# Mutating an antibody Fv against a Bacteroidaceae HTH domain-containing protein

The starting design was an antibody Fv seated across strands, loops and adjoining helices of an HTH domain-containing protein from Bacteroidaceae. Every structure here, and every gain, loss or lack of change, was computed rather than measured.

Target sequence: MNTLVQLHRILELHQLIRSERTGHYTDLAAKLHVSVRTISNYFDELREMGAKIGFDELHTTYYYKNGFDMVYRFEIKVSSTEDNMLREEPTRISDG

Starting design: VH: EVQLQESGAELMKPGASVKISCKATGYDIASYWTEWIKQRPGHSLEWIGEILKSENEEYYNEKVKGKVTFTADASSNTAYMQLSSLTSEDSAVYYCARHDLGSTYWGQGTTLTVSS VL: DIELTQSPATLSVTPGDSVSLSCRASQSVNNYLHWYQQKSHESPRLLIKYASTLMSGIPSRFSGSGSGTDFTLSINSVETEDFGVYFCQQSHSTVVTFGGGTKLDIK

The predicted pose of the binder on its target:
């Protein structure tokens, strides 16, 4: 699995939890096109970063119990004279 | 219907240990965070900590580290809080609660009195 | 730990008055600030979650505002059933904390 694809999926999961639109565990696996085990591993990664994750039965969603926010920062540079002055907007990691 | 039923009032001597129970009805207690809160007479609410049994996650207020232990038993659908080495400062009402986005469910409270 | 300072400690009012209760955090809790009501000999009841979201079954005379460090619970036209103690609580940090409470008394 491509590392950028995994990062994208973890960030997508993060946004679904933040927006409280996840559904059940199996709904997440379907939405992100991964196994249920992979979703469990992503949750464990988020928890290791300091997230407290709860489940709300009434709205059928996972949510952050604490003020957790995850921001990745990386920079991509294109090796050409014209592109040396242009950079993608950085994204940062925030460990609440 | 979701309900949390706590164990009855306790009268204990200094130095003893006590285990307060919180029985859940209407949901699987292992699948949700259970909060424990202390309230001394005339004082505010004090967060003791929380447990999510299904993920083996526990958080304790640093003020109670080493005094309090959380457990949960899926077969009885009951969460427990054990307090050790009791002192008069432990005399309080102890609540269990389930907190989620749409609702908060509280036990009725367990009054603990520690006296010699 | 994030300290929550509630003021005033006691507020005496006549039914029909409108009141505002203050909760100030020692550092930002974003909107992870919640309001509880506790009547004598009862468990606390959640009124408002995330600073401003009114819980189901809570009368619309209750409202919450604020973000970051300064928060307000407002009660428009206090009724006799509203007397009791009000607590703010933050869940932003790993360690959850409560304010000292504001007692709302009948005058």
């Amino acid at each position: 699995m491509n590392t950028l694809v995994q990062l994208h999926r973890i960030l997508e999961l993060h946004q679904l939890i933040r927006s409280e639109r996840t559904g059940h565990y199996t709904d997440l696996a379907a939405k992100l096109h991964v196994s249920v085990r992979t979703i469990s591993n992503y949750f464990d990664e988020l928890r290791e970063m300091g997230a407290k994750i709860g489940f709300d039965e009434l709205h059928t969603t996972y949510y952050y119990k604490n003020g957790f926010d995850m921001v990745y920062r990386f920079e991509i540079k294109v090796s050409s004279t014209e592109d040396n002055m242009l950079r993608e907007e950085p994204t940062r990691i925030s460990d609440g | 219907e979701v309900q949390l039923q706590e164990s009855g009032a306790e009268l204990m001597k200094p130095g003893a240990s006590v285990k307060i129970s919180c029985k859940a009805t209407g949901y699987d207690i292992a699948s949700y965070w259970t909060e424990w809160i202390k309230q001394r007479p005339g004082h505010s609410l004090e967060w003791i900590g929380e447990i999510l049994k299904s993920e083996n996650e526990e958080y304790y207020n640093e003020k109670v580290k080493g005094k309090v232990t959380f457990t949960a038993d899926a077969s009885s659908n009951t969460a427990y809080m054990q307090l050790s080495s009791l002192t008069s400062e432990d005399s309080a009402v102890y609540y269990c609660a389930r907190h989620d986005l749409g609702s908060t469910y509280w036990g009725q409270g367990t009054t603990l009195t520690v006296s010699s | 730990d994030i300290e929550l300072t509630q003021s005033p400690a006691t507020l005496s009012v006549t039914p029909g008055d409108s009141v505002s209760l203050s909760c100030r955090a020692s550092q930002s809790v974003n909107n992870y600030l919640h309001w509880y009501q506790q009547k004598s000999h009862e468990s606390p009841r959640l009124l408002i979650k995330y600073a401003s979201t009114l819980m189901s079954g809570i009368p619309s005379r209750f409202s919450g505002s604020g973000s970051g460090t300064d928060f307000t619970l407002s009660i428009n036209s206090v009724e006799t059933e509203d007397f009791g103690v009000y607590f703010c609580q933050q869940s932003h940090s790993t360690v959850v904390t409560f304010g000292g409470g504001t007692k709302l008394d009948i005058k």

Numbering is sequential along each chain. Binder residues are marked heavy or light, and all others are the target's.

Heavy Glu35, Glu50, Glu55 and Glu57 faced a basic patch formed by target Arg47, Lys52 and Lys65. Heavy CDR3 lay by target Asp56, Glu57 and Tyr63, while the light chain held the target loop from Lys65 to Gly67. This design was the first baseline.

## Round 1: heavy W33T / light Y32D

Heavy Trp33 had rested on target Lys65 and hydrogen-bonded to the Ile53 backbone. Light Tyr32 had covered Lys65 to Gly67, bonding to the Asn66 backbone. The variant ranked far worse, with no reliable pose. Losing aromatic cover around Lys65 was a plausible cause, though neither mutation was isolated.

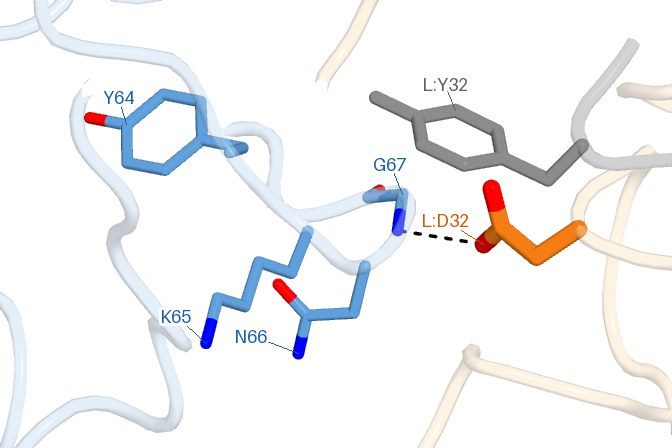
Light Y32D beside target Tyr64 to Gly67, with the old side chain gray, the new one orange and the target blue. The close-ups each come from a single predicted structure, whose polar contacts are dashed; the text goes by what most predictions agree on, which may be fewer bonds.

## Round 2: light H92Y

Light His92 had leaned on target Gly67, their backbones hydrogen-bonded. Predicted binding was essentially unchanged, and the baseline stayed. Tyrosine kept the same contacts, as might be expected when the hydrogen bond needs no side chain.

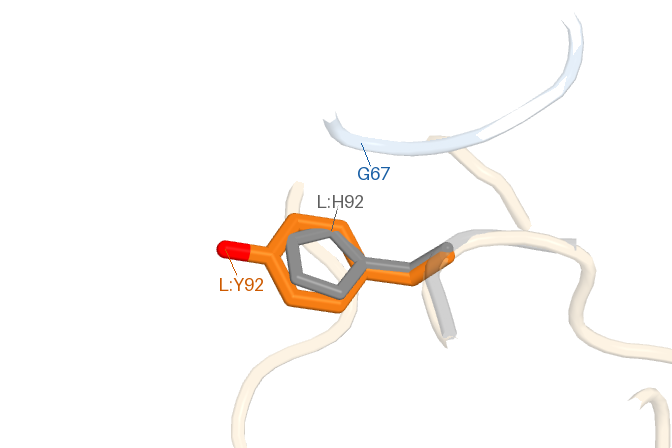
Light H92Y next to target Gly67.

## Round 3: light S91G

Light Ser91 had hydrogen-bonded to the target Lys65 backbone. The mutant ranked about level and was not kept. Glycine only grazed the loop, suggesting that the lost bond had contributed little.

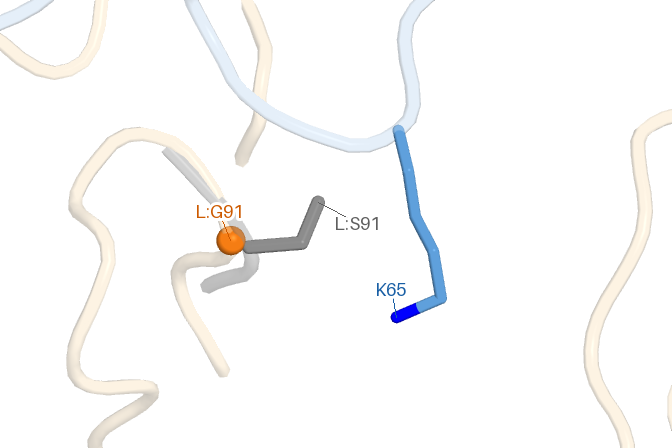
Light S91G with target Lys65.

## Round 4: heavy Y32N / heavy E55R / light Y32T

Heavy Tyr32 had contacted target Phe55 and Glu57, heavy Glu55 had paired with Arg47 close to Asp44, and light Tyr32 had covered the Lys65 loop. The modelled interface deteriorated severely, leaving no trustworthy placement. The new arginine may have repelled Arg47, but losing the tyrosine rings could have mattered as much.

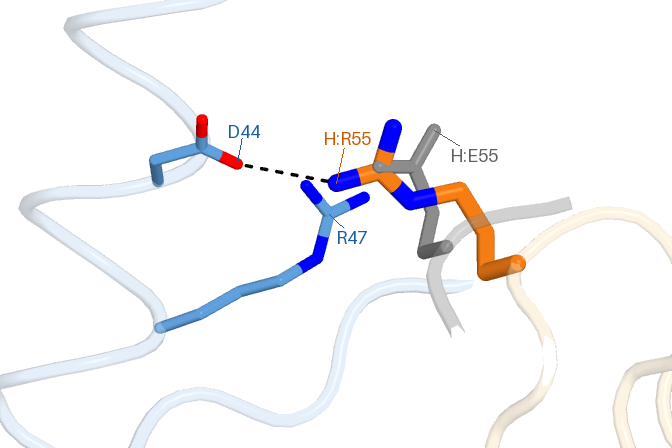
Heavy E55R with target Asp44 and Arg47.

## Round 5: heavy E50W/H99I

Heavy Glu50 had formed salt bridges with target Lys52 and Lys65, and the heavy His99 backbone had bonded to Tyr63. The pair was predicted to diminish binding greatly. No convincing complex emerged, perhaps because a bulky, neutral tryptophan could not balance the lysines' charge.

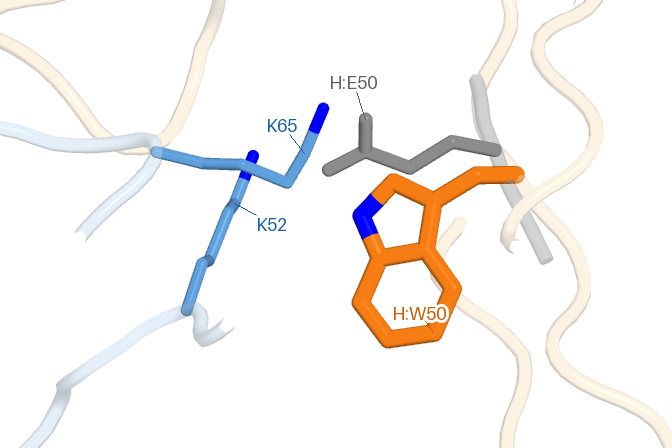
Heavy E50W, laid onto the baseline pose, with target Lys52 and Lys65.

## Round 6: heavy E35P/L101Y/G102Q

Heavy Glu35 had paired with target Lys65, heavy Leu101 had nestled against Glu20, Asp56 and Tyr63, and heavy Gly102 had brushed Asp56, Leu58 and His59. This combination ranked far worse, and its pose was uncertain. Proline removed a charge and may have distorted the backbone, while the larger CDR3 residues may have crowded the site.

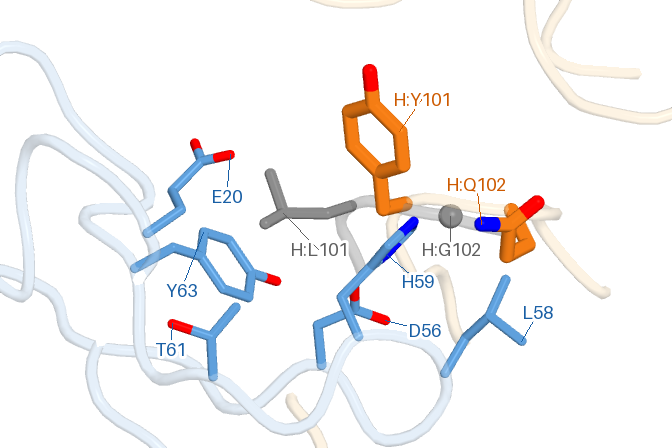
Heavy L101Y/G102Q, laid onto the baseline pose, near target Glu20, Asp56, Leu58, His59 and Tyr63.

## Round 7: heavy G102S / light Y32R

Heavy Gly102 had scarcely reached target Asp56, Leu58 and His59, while light Tyr32 had lain along the Lys65 loop. Together the mutations were predicted to boost binding, and both entered the baseline.

Heavy Ser102 hydrogen-bonded to Asp56 and His59, added a bond from its own backbone to Asp56, and touched Leu58. Light Arg32 bonded to the backbones of Tyr64, Lys65 and Asn66. A small hydroxyl apparently fitted the polar gap, and arginine's donors suit exposed carbonyls, but the credit could not be divided.

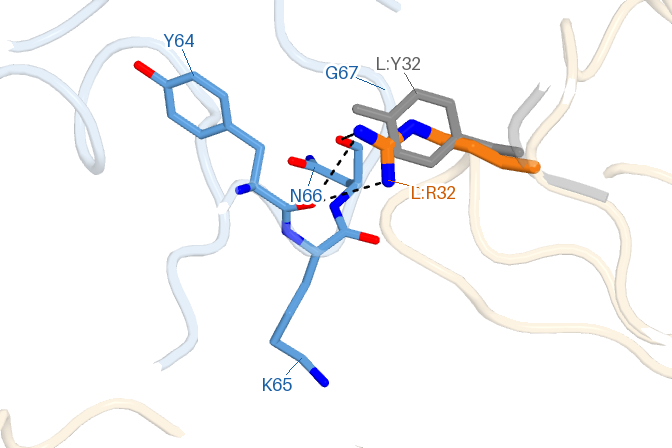
Light Y32R with target Tyr64 to Gly67.

## Round 8: heavy E50Q / heavy L101K / light Y50V

Heavy Glu50 had bridged target Lys52 and Lys65, heavy Leu101 had sat against Glu20, Asp56 and Tyr63, and light Tyr50 had skimmed Tyr63 and Tyr64. Against the new baseline, the variant ranked far worse and could not be placed reliably. Removing an acid and adding a lysine may have upset the charge match.

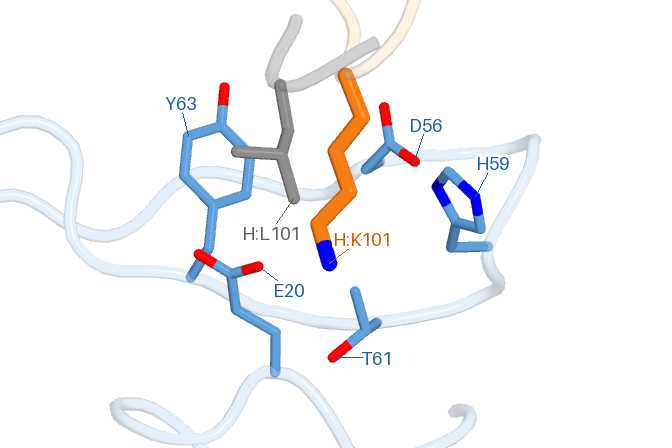
Heavy L101K, laid onto the baseline pose, near target Glu20, Asp56 and Tyr63.

## Round 9: light H92Y

Light His92 still lay against target Gly67, now in a design carrying light Arg32. The modelled interface held steady, and histidine was retained. Tyrosine again preserved the packing and backbone bond, so either ring seemed adequate.

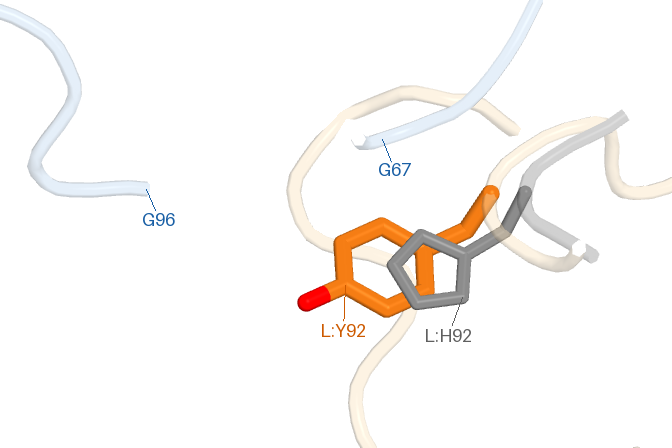
Light H92Y with target Gly67 and Gly96.

## Round 10: heavy A30T/Y32F/H99N

Heavy Ala30 had made no lasting contact, heavy Tyr32 by now touched only target Phe55, and the heavy His99 backbone bonded to Tyr63. The variant ranked better and became the baseline.

Heavy Phe32 reached both Phe55 and Glu57, heavy Asn99 kept the backbone bond, and heavy Thr30 stayed clear of the target. Dropping the hydroxyl may have let the ring settle more closely, although the other mutations could have helped by shaping the loops.

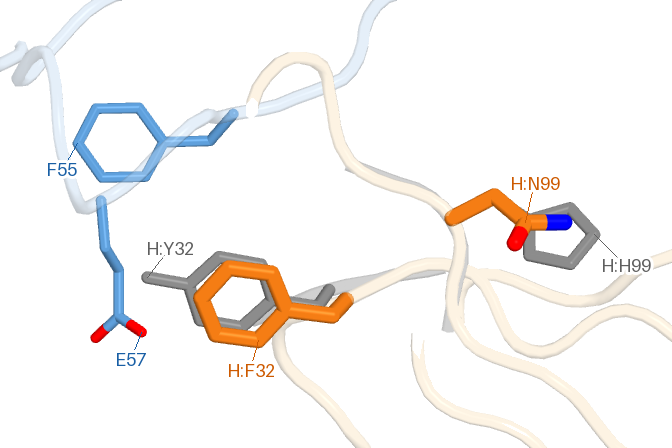
Heavy Y32F/H99N with target Phe55 and Glu57.

## Round 11: heavy F32D/Y59V/N99H

Heavy Phe32 had pressed against target Phe55 and Glu57, and heavy Tyr59 against Lys52, while the heavy Asn99 backbone had bonded to Tyr63. These mutations were expected to hurt badly and were dropped.

Heavy Asp32 paired with Lys65, the heavy His99 backbone bonded to Tyr63 and Lys65, and heavy Val59 lost touch with the target. Salt bridges from heavy Glu35 and Glu50 to Lys65 vanished, as did that from heavy Arg98 to target Glu57. The new ion pair apparently came with a costly rearrangement.

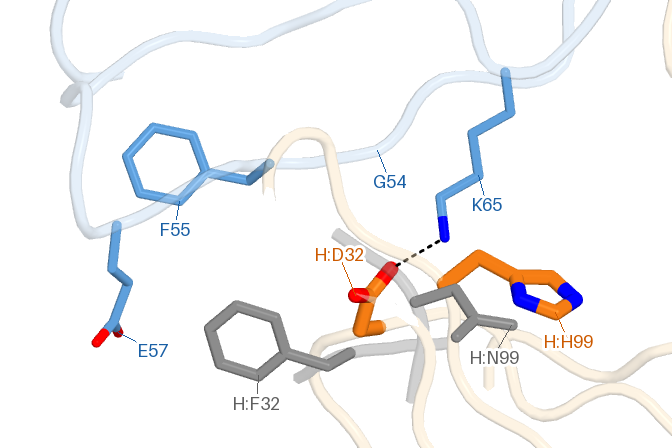
Heavy F32D/N99H with target Gly54, Phe55, Glu57 and Lys65.

## Round 12: heavy F32Y / heavy E50P / light R32E

Heavy Phe32 had contacted target Phe55 and Glu57, heavy Glu50 the lysines, and light Arg32 the backbone from Tyr64 to Asn66. Predicted binding diminished steeply, with no dependable pose. Earlier baselines had accommodated heavy Tyr32, so likelier causes were the proline and a glutamate unable to donate hydrogen bonds to carbonyls.

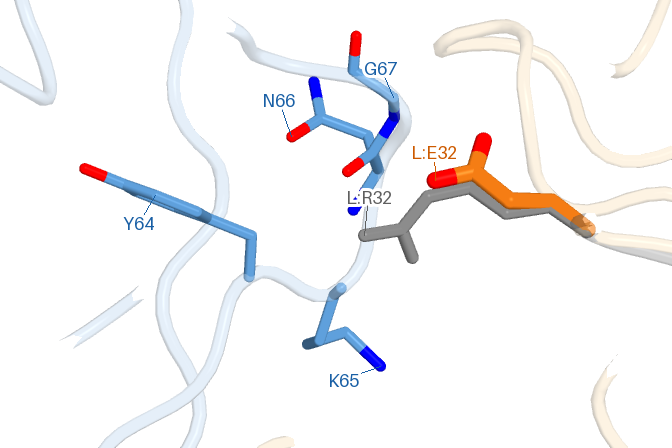
Light R32E, laid onto the baseline pose, with target Tyr64 to Gly67.

## Round 13: heavy T104S

Heavy Thr104, in CDR3, had made no consistent target contact. The modelled interface improved, and serine joined the baseline.

Heavy Ser104 also stayed off the target. Elsewhere, heavy Trp33 gained contact with Lys52, while light Thr94 stopped packing against Lys52 and bonded to Asn66. No direct contact explained the gain, though removing a methyl group may have let the loop shift.

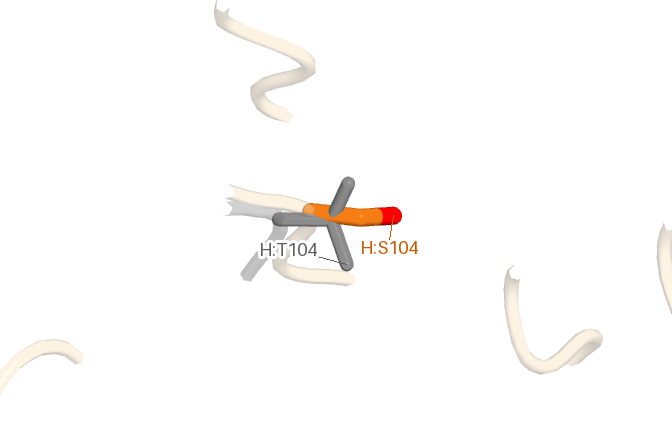
Heavy T104S, with no target residue near enough to draw.

## Round 14: light V95I/V96Y

Light Val95 had lacked a regular target partner, and light Val96 had just brushed Lys52. The ranking hardly moved, so both valines remained. Light Ile95 stayed out of contact, and light Tyr96 bonded to the Lys65 backbone, perhaps merely repaying the cost of displacing water.

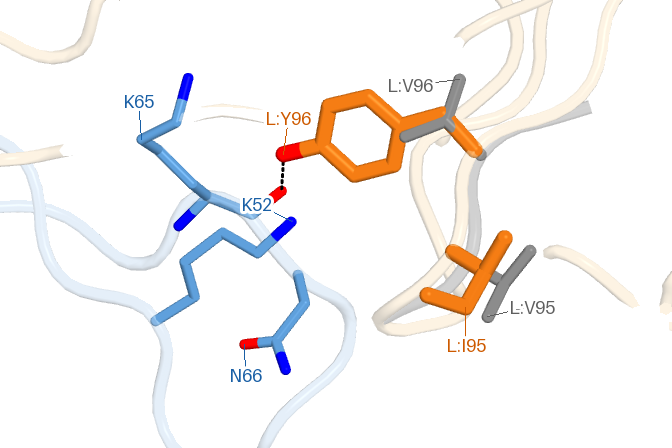
Light V95I/V96Y with target Lys52, Lys65 and Asn66.

## Round 15: light N30R/T94Q

Light Asn30 had made no stable contact, while light Thr94 had bonded to target Asn66 and, through its backbone, to Lys52. The pair ranked worse and was set aside.

Light Arg30 touched Gly67 and bonded to its backbone. Light Gln94 kept the Lys52 bond but exchanged Asn66 for the Gly50 backbone. The new contacts may not have paid for that loss or for ordering long, flexible side chains.

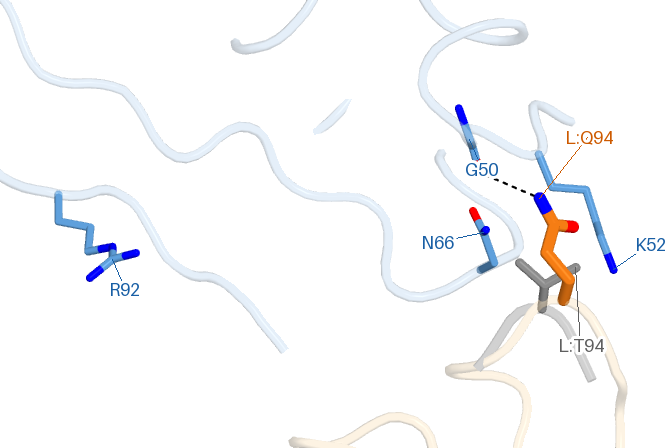
Light T94Q with target Gly50, Lys52, Asn66 and Arg92.

## Round 16: heavy Y59F / light S91D

Heavy Tyr59 had rested on target Lys52, and light Ser91 by now only grazed the Lys65 loop. The predicted effect was neutral, and the baseline stood. Heavy Phe59 kept the packing, suggesting the hydroxyl was dispensable, and light Asp91 formed no salt bridge with nearby Lys65.

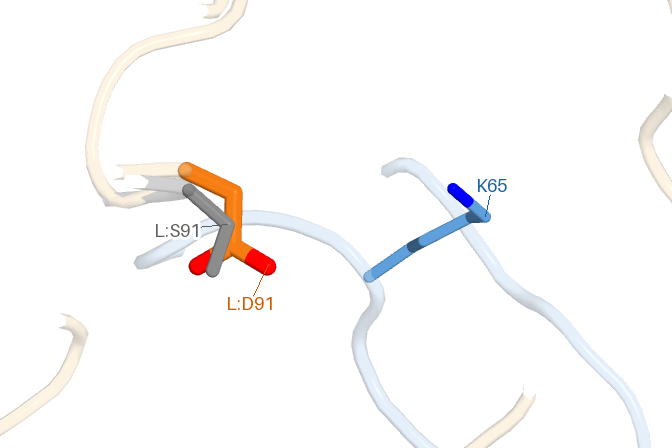
Light S91D beside target Lys65.

## Round 17: heavy R98T

Heavy Arg98 had formed a salt bridge with target Glu57. This mutation alone was expected to hurt severely, and no credible pose remained. Short, neutral threonine could not replace the ion pair, and the arginine may also have supported the shape of CDR3.

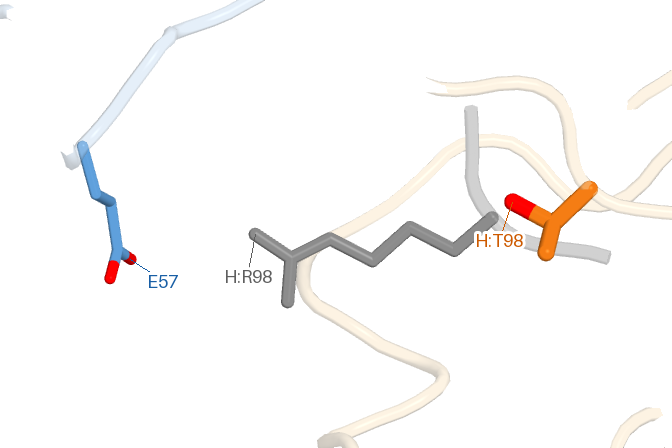
Heavy R98T with target Glu57.

## Round 18: light Y50N

Light Tyr50 had made glancing contact with target Tyr63 and Tyr64. The variant ranked on a par with the baseline and was not adopted. Light Asn50 had no lasting contact, heavy Trp33 left Lys52, and light Arg32 lost its Lys65 bond and Asn66 packing. Those particular contacts seemed to carry little weight.

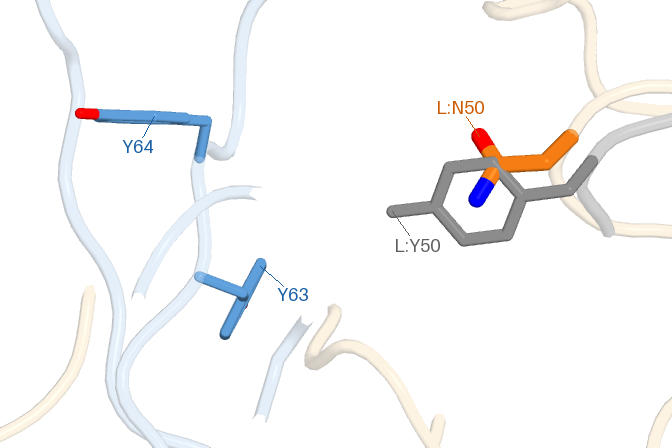
Light Y50N with target Tyr63 and Tyr64.

## The final design

The best design was the baseline from round 13, carrying heavy A30T/Y32F/H99N/G102S/T104S and light Y32R. It ranked far better than the start, and its interface was predicted with confidence.

Final design: VH: EVQLQESGAELMKPGASVKISCKATGYDITSFWTEWIKQRPGHSLEWIGEILKSENEEYYNEKVKGKVTFTADASSNTAYMQLSSLTSEDSAVYYCARNDLSSSYWGQGTTLTVSS VL: DIELTQSPATLSVTPGDSVSLSCRASQSVNNRLHWYQQKSHESPRLLIKYASTLMSGIPSRFSGSGSGTDFTLSINSVETEDFGVYFCQQSHSTVVTFGGGTKLDIK

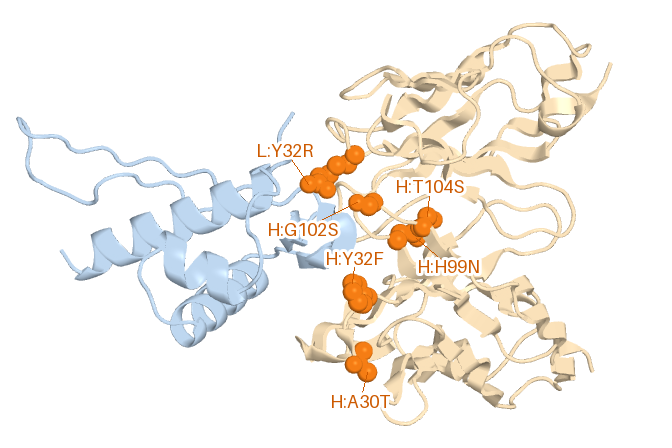
The whole final complex, with the target pale blue, the binder pale orange and side chains that differ from the start as orange spheres.

## What this target wants from a binder

The predictions favored matched charges: acids at heavy 35 and 50 for the Lys52 and Lys65 patch, an acid at heavy 55 for Arg47, and arginine at heavy 98 for target Glu57. Of these, only the arginine was tested alone.

Around those charges, the favored designs used aromatic rings, with heavy Phe32 against Phe55, heavy Trp33 against the lysines, and tyrosine or phenylalanine at heavy 59 against Lys52. Heavy Leu101 lay against Tyr63. Hydrogen bonds came from a small serine at heavy 102 for Asp56 and His59, arginine at light 32 for the Tyr64 to Asn66 backbone, and threonine at light 94 for Asn66. Away from the contacts, serine was preferred to threonine at heavy 104. Light 50, 91, 92, 95 and 96 tolerated some substitutions without gain.

The predictions disfavored combinations that removed the paired charges, shrank the central aromatic residues, or put an acid at position 32 of either chain. A new hydrogen bond or salt bridge was not enough in itself, and the designs that ranked better all kept the charge network around target Lys52, Lys65 and Glu57.